# A minibinder against a Pasteurellaceae DUF4760 protein

The surface covered by the binder was a largely helical face of a DUF4760 domain-containing protein from Pasteurellaceae, where aromatic and aliphatic side chains lay among polar ones and adjoining loops. The starting design, a 64-residue minibinder, laid two helices and a connecting loop across it. Binding was never measured, and all structures and outcomes described here came from computational prediction.

Target sequence: MELLISNNSNEYYRKRRKAYMAMRDSGVNLTVLACALNDKNATAEQKRQNFIVLDVLNAIEFICVGIKEDLFDEAVYKRMSKSSVIKDWNTLKPYIMELRRINNNNNKLFCEFEWLATKWESE

Starting binder sequence: MSLKFREYTKEEKEEAYKEYKGIFDKFFSKDGEVSEYNPNPKKYENLLETLLDILLALLEKQKQ

The predicted pose of the binder on its target:
């Protein structure tokens, strides 16, 4: 992986998070949206929405990987984000399940997010 | 309760990437484990920048 660094991305995730929450609150059907990833007839809007969701999912998964590897302090992150991580998992689970299905039942996609969210739900 | 990001320099991000390369390699599936999903290579730069911002913000937060 080649490193390409710019200073233009410091607001990028915040904007993507806001856009995701607007989609969630507007009732976008996330299973249908995930299906559009393999649809050659996907609309430009569906393609844009998919990248918004994937930016959020990849950020959460990265944090979960860091927690599992003891880079990030789970207790600190839990105090910050327990409610939002659980809410996001329950909202995004249908999207993730469809994404796994269309990628040859690849159950590793976002599995660290699943691990952390389900652990926190049981506590 | 969201992360607060300060502006990180190019040098800080490059140093962080080098120091924590193992986490990025695991996340980007270089060793056959797939965690991320990014079907558009043009967005790769934004993802990596975002992850570096998140990593640096979390490391700073947990020092407090």
């Amino acid at each position: 992986m080649e490193l390409l660094i710019s200073n233009n991305s410091n607001e990028y995730y915040r904007k993507r998070r806001k856009a995701y929450m607007a989609m969630r609150d507007s009732g976008v059907n996330l299973t249908v949206l995930a299906c559009a990833l393999n649809d050659k007839n996907a609309t430009a809007e569906q393609k844009r929405q998919n990248f918004i969701v994937l930016d959020v999912l990849n950020a959460i998964e990265f944090i979960c990987v860091g927690i599992k590897e003891d880079l990030f302090d789970e207790a600190v992150y839990k105090r910050m984000s327990k409610s939002s991580v659980i809410k996001d998992w329950n909202t995004l689970k249908p999207y993730i399940m469809e994404l796994r299905r269309i990628n040859n039942n690849n159950n590793k996609l976002f599995c660290e997010f699943e691990w952390l969210a389900t652990k926190w739900e049981s506590e | 309760m969201s992360l607060k990001f300060r502006e990180y320099t190019k040098e800080e991000k490059e140093e962080a990437y080098k120091e924590y390369k193992g986490i990025f390699d695991k996340f980007f599936s270089k060793d056959g484990e797939v965690s991320e999903y990014n079907p558009n290579p043009k967005k790769y730069e934004n993802l990596l920048e975002t992850l570096l911002d998140i990593l640096l913000a979390l490391l700073e937060k947990q020092k407090q």

Each step applied two mutations to the running best, initially the starting design. Mutations always refer to the binder.

## The helices around target F62

The first step combined F27V and L55M. In helix 1, F27 had rested against target N58, E61 and F62; in helix 2, L55 had touched target F62 and F72. The variant was predicted to lose affinity and was set aside. M55 kept both partners, whereas V27 touched target F62 and V65 but no longer N58 or E61, suggesting that valine was too short to replace the ring.

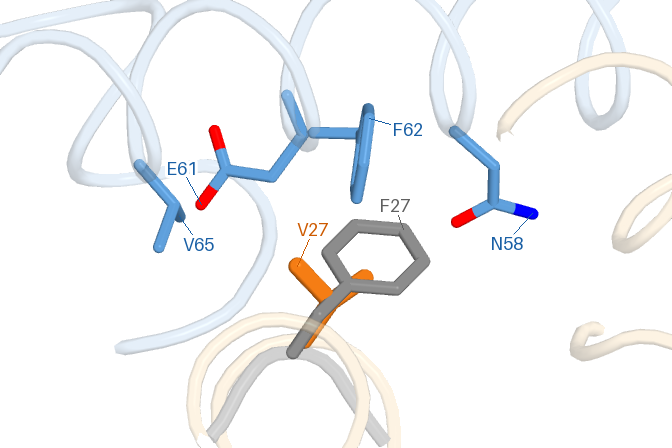
F27V beside target N58, E61, F62 and V65, with the old side chain gray, the new one orange and target residues blue. In every panel, a dashed line is a polar contact in that particular model; the discussion ignores those that don't recur across predictions.

L55M was next paired with L3I, in the N-terminal loop, where L3 lay against target M80. Introduced into the binder, these mutations left predicted affinity about the same, and the starting design was retained. Both new side chains kept their predecessors' contacts. Flexible, nonpolar methionine thus seemed tolerable at 55, making F27V the likelier cause of the earlier loss.

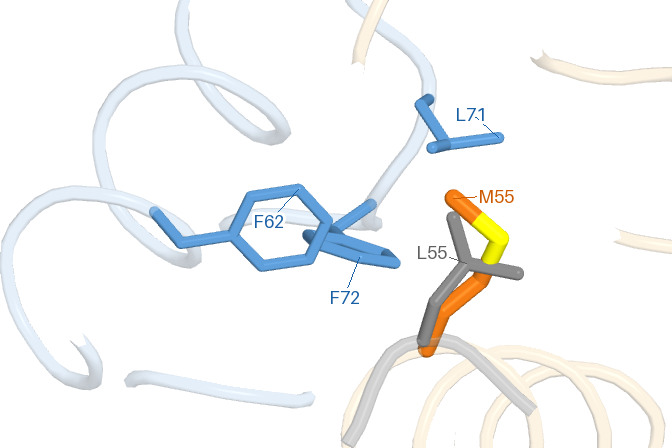
L55M beside target F62, L71 and F72.

The third step introduced Y8S and L55V. Y8 had only grazed target N7, while L55 lay against the two target phenylalanines. Modelled binding trailed far behind that of the running best. S8 found no stable partner, and although V55 still reached both rings, the binder shifted. Short, β-branched valine may have filled the site poorly, but a contribution from the lost tyrosine could not be excluded.

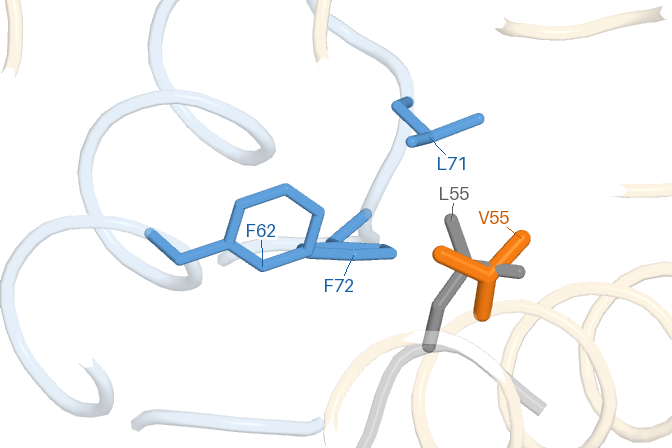
L55V beside target F62, L71 and F72.

I23G and K43N followed. I23 had nestled among target F62, V65, E69 and L71, and K43 had leaned on target F51. This variant was predicted to lose much of its affinity. G23 scarcely reached target L71, and N43 only brushed target Y12 and F51. Glycine probably left a hydrophobic hollow empty and may also have destabilized the helix.

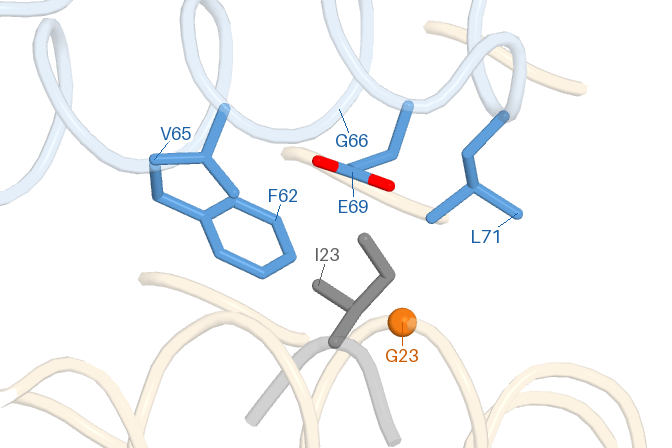
I23G beside target F62, V65, G66, E69 and L71.

## The connecting loop and the target's N-terminus

The fifth step made E36D and Y44K. E36 had lightly touched target N58 and L109, and Y44 had packed against target M1. Together, the mutations compromised predicted affinity. D36 settled against target K108, K44 had no lasting contact, and binder Y37 lost target L99 and N103. Either the missing aromatic contact or the rearranged loop could have been responsible.

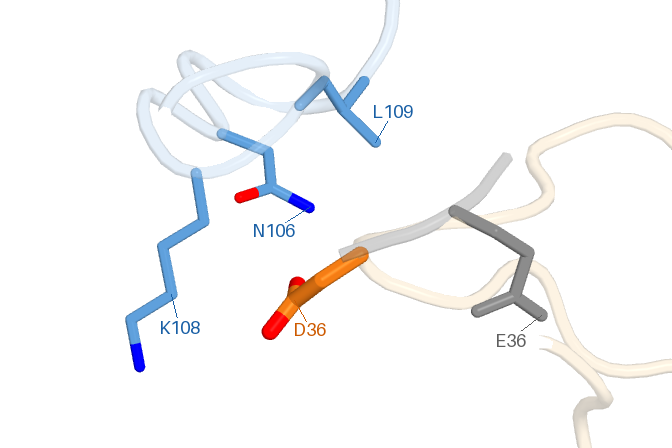
E36D beside target N106, K108 and L109, with the old binder laid onto the new pose.

F24Y and L48F then altered residues lying against target F62 and L3, respectively. Computed binding fell far short of that of the running best. Y24 retained its partner, but F48 hardly touched target L3, and binder L55 lost target F62. The added bulk may have disturbed the seating of the helices.

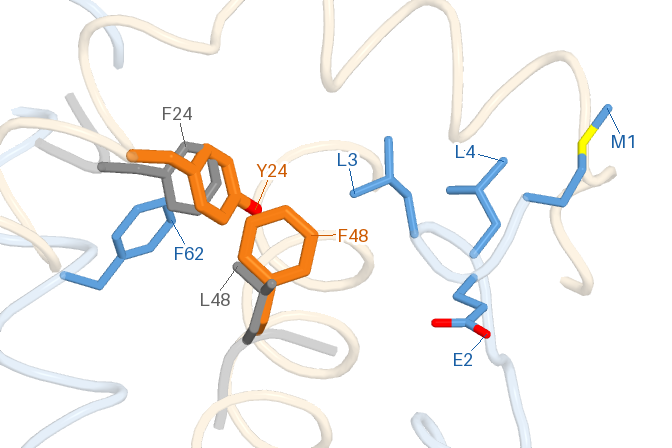
L48F and F24Y beside target M1, E2, L3, L4 and F62.

## Helix 1 and its flanking loops

The seventh step paired L3I, beside target M80, with I23F, in the hollow lined by target F62, V65, E69 and L71. The variant was predicted to gain affinity and became the running best. I3 added target Y77, while F23 kept the isoleucine's partners and reached target G66. Because glycine leaves room on a helix surface, the ring plausibly filled space that isoleucine could not. The earlier neutral pair containing L3I pointed toward F23, without isolating its effect.

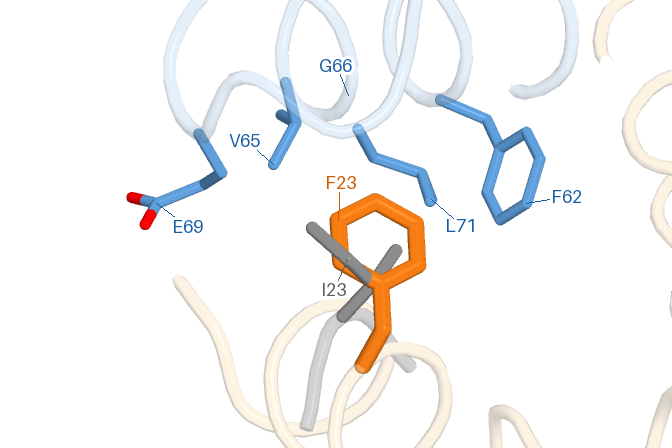
I23F beside target F62, V65, G66, E69 and L71.

F23Y and F24Y next added hydroxyl groups to the ring in that hollow and to its neighbor on target F62. With both introduced, predicted affinity declined, and neither was kept. Y23 hydrogen-bonded to the backbone of target F62 and G66 but lost E69; Y24 still touched target F62. The new bonds may not have repaid the cost of burying polar groups, although F24Y, shared with an earlier unfavorable pair, could itself have been responsible.

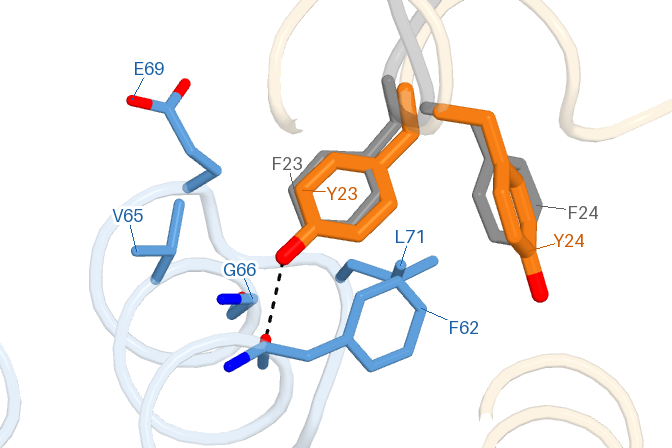
F23Y and F24Y beside target F62, V65, G66, E69 and L71.

The ninth step combined F27Q and P39A. F27 now lay across target E61, F62 and V65, while P39 just reached target N58. Modelled binding trailed that of the running best. Q27 lost target E61, and A39 made no steady contact. As with valine, the absence of a broad ring at 27 offered a likely explanation, though removing proline might also have loosened the loop.

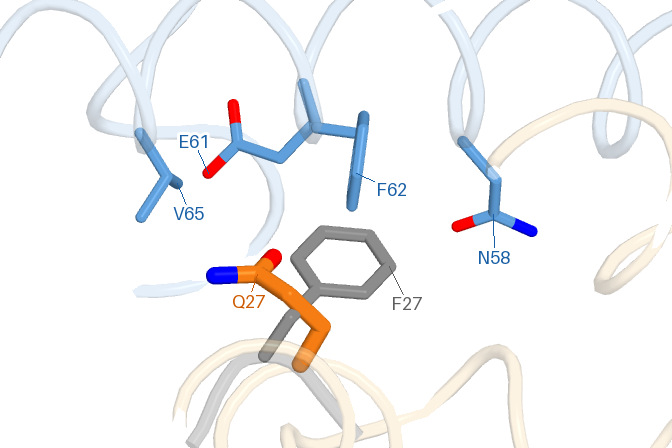
F27Q beside target N58, E61, F62 and V65.

F5D and N38W changed two loop residues: F5 had packed against target N10 and Y13, and N38 had skimmed target L109. The variant was predicted to suffer a large loss of affinity. Neither replacement held a contact, and the binder moved on the target. Exchanging a ring for a small, charged side chain probably removed an anchor, for which tryptophan offered no compensation.

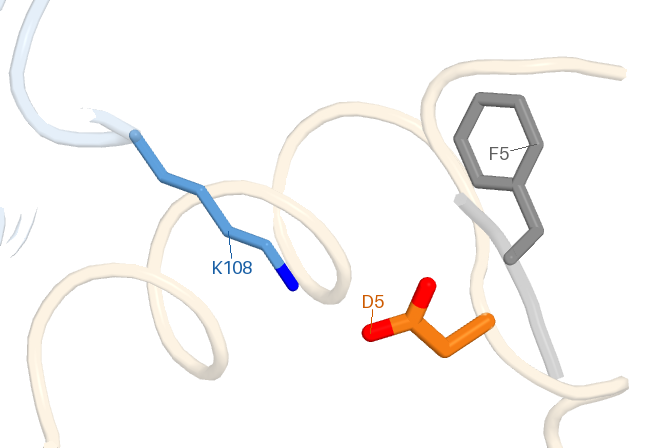
F5D with target K108, the old binder laid onto the new pose.

## Along helix 2

The eleventh step introduced S2N and K43R at residues only lightly touching target M80 and F51, respectively. Predicted affinity was conserved, and the running best stood. N2 remained marginal. R43 packed against target F51, hydrogen-bonded to its backbone and formed a salt bridge with target D55, but also approached the positively charged target R16. Attraction and repulsion may have cancelled.

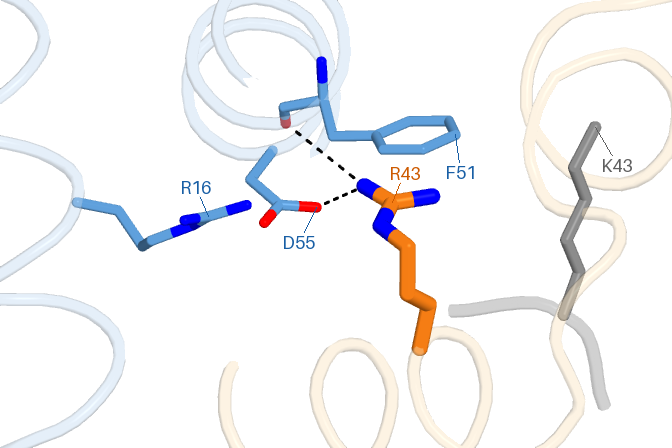
K43R beside target R16, F51 and D55, with the old binder laid onto the new pose.

L55E and L58I came next. L55 had contacted target F62 and F72, and L58 target I63, F72 and M80. Predicted binding was far weaker than that of the running best. The complex could not be modelled with confidence, so new contacts could not be assigned. Burying a carboxylate among aromatic rings was a plausible cause, perhaps compounded by β-branching at 58.

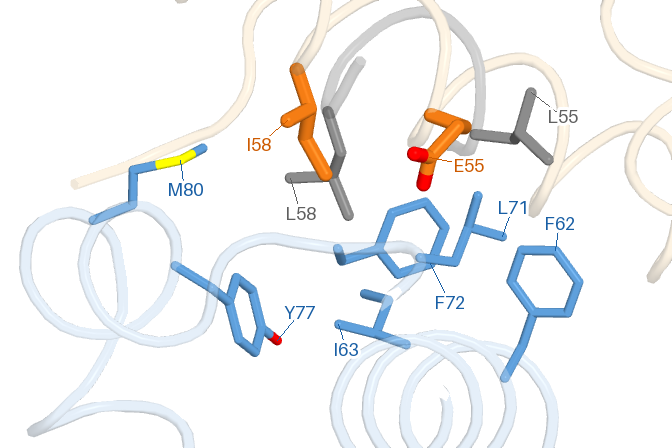
L58I and L55E beside target F62, I63, L71, F72, Y77 and M80, with the variant laid onto the earlier design's pose.

## The polar border and the contacts beside it

The thirteenth step applied F27Y and P39H to the ring over target E61, F62 and V65 and the proline near target N58. The variant was predicted to gain substantially in affinity and became the running best. Y27 preserved the ring's packing and hydrogen-bonded to both the side chain and backbone of target N58. H39 had no steady partner, but the loop formed new contacts, from binder D31 to target N106 and binder E36 to target L37 and F51. Tyrosine appeared suited to this boundary between nonpolar and polar surface, although P39H may have helped by reshaping the loop.

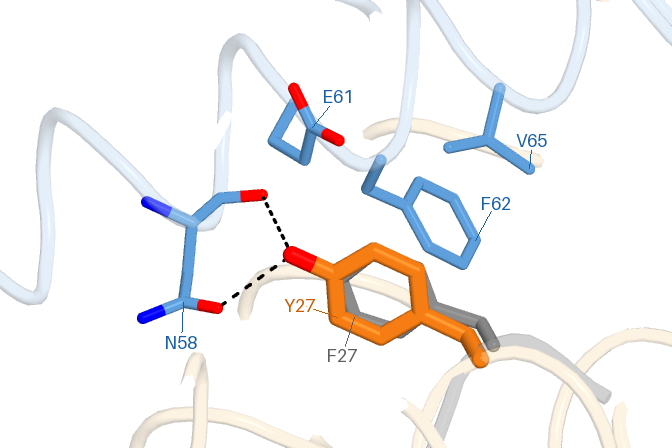
F27Y beside target N58, E61, F62 and V65.

E33I and N40K were then tested. E33 had packed against target L109 and F110 and hydrogen-bonded with target N58 and the F110 backbone, despite lying near the acidic target E61 and E112. N40 had grazed target F51. The mutations reduced predicted affinity and were not carried forward. K40 packed against target F51, but I33 only brushed target N58, and binder Y27 lost its bond to that side chain. Breaking the polar network apparently outweighed any relief of repulsion.

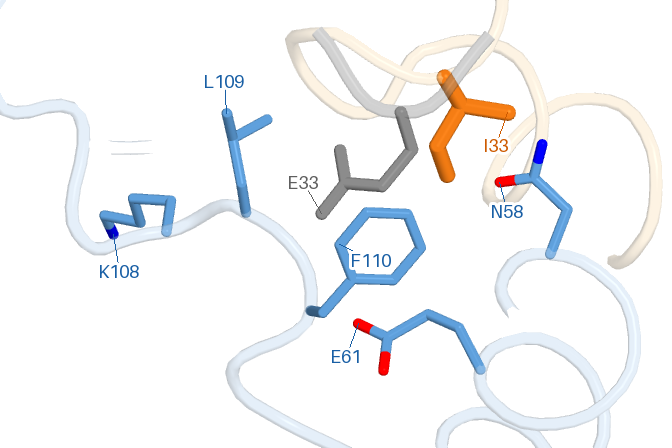
E33I beside target N58, E61, K108, L109 and F110.

The fifteenth step combined E36Y and L58Q. E36 had rested on target L37, F51 and L54, and L58 on target I63, F72 and M80. Computed binding lagged far behind that of the running best. The binder shifted, leaving Y36 against target N58 and Q58 against only target F72. A polar amide probably suited this hydrophobic patch poorly, though the displaced loop contacts may have mattered too.

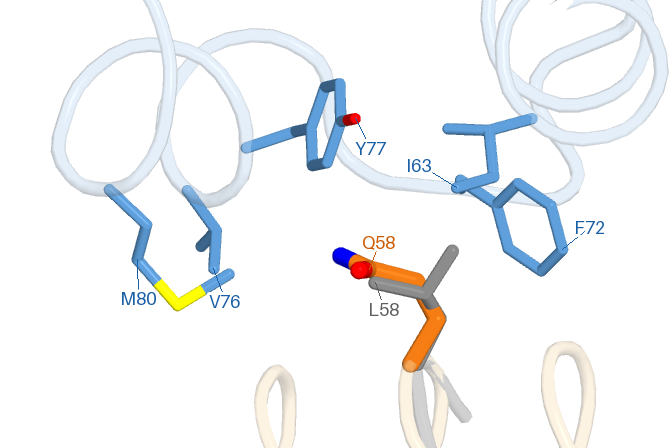
L58Q beside target I63, F72, V76, Y77 and M80.

E33M and E49D replaced the glutamate bonded to target N58 and F110 and another that faintly touched target S9. The variant was predicted to lose affinity. M33 packed against target L54, L99, L109 and F110, and D49 hydrogen-bonded to target S9, but the bonds made by E33 and binder D31 disappeared. As with isoleucine, a nonpolar side chain at 33 seemed unable to sustain the loop's polar contacts.

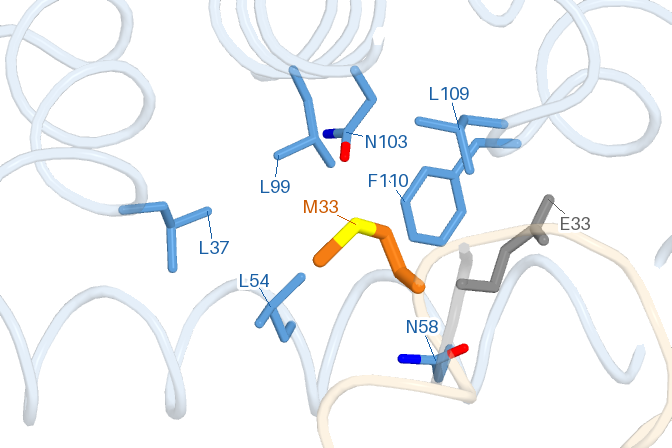
E33M beside target L37, L54, N58, L99, N103, L109 and F110.

## What the surface asked of a binder

The best design overall came from the thirteenth step and carried L3I, I23F, F27Y and P39H. Its interface was modelled with confidence, and its predicted binding far surpassed that of the starting design.

Final binder sequence: MSIKFREYTKEEKEEAYKEYKGFFDKYFSKDGEVSEYNHNPKKYENLLETLLDILLALLEKQKQ

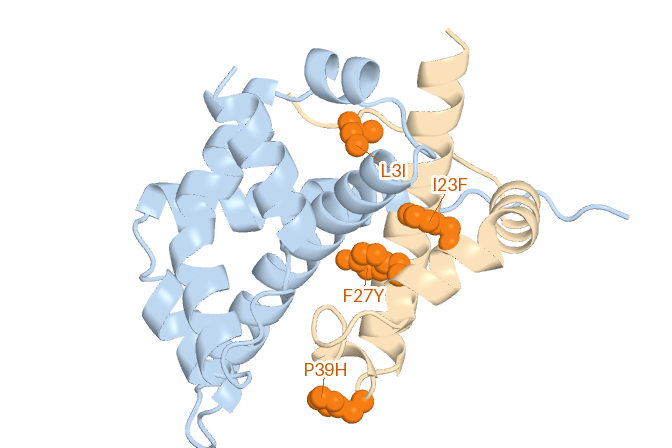
The final complex, with the target pale blue, the binder pale orange and side chains that differ from the start shown as orange spheres.

Although every mutation was tested with a partner, the predictions favored a hydrophobic core around target F62 and F72, edged by hydrogen bonds. On the binder, they favored phenylalanine at 23 to fill the hollow by target G66, tyrosine at 27 to combine packing with bonds to target N58, and leucines at 55 and 58, with methionine apparently tolerated at 55. They also supported retaining F5 against target Y13, F24 against target F62, and E33 bonded to the backbone of target F110. The changes to avoid, on these predictions, were small side chains at 23, nonaromatic ones at 27, short or polar ones at 55, polar ones at 58 and nonpolar ones at 33, along with added bulk at 48 or hydroxyl groups at 23 and 24.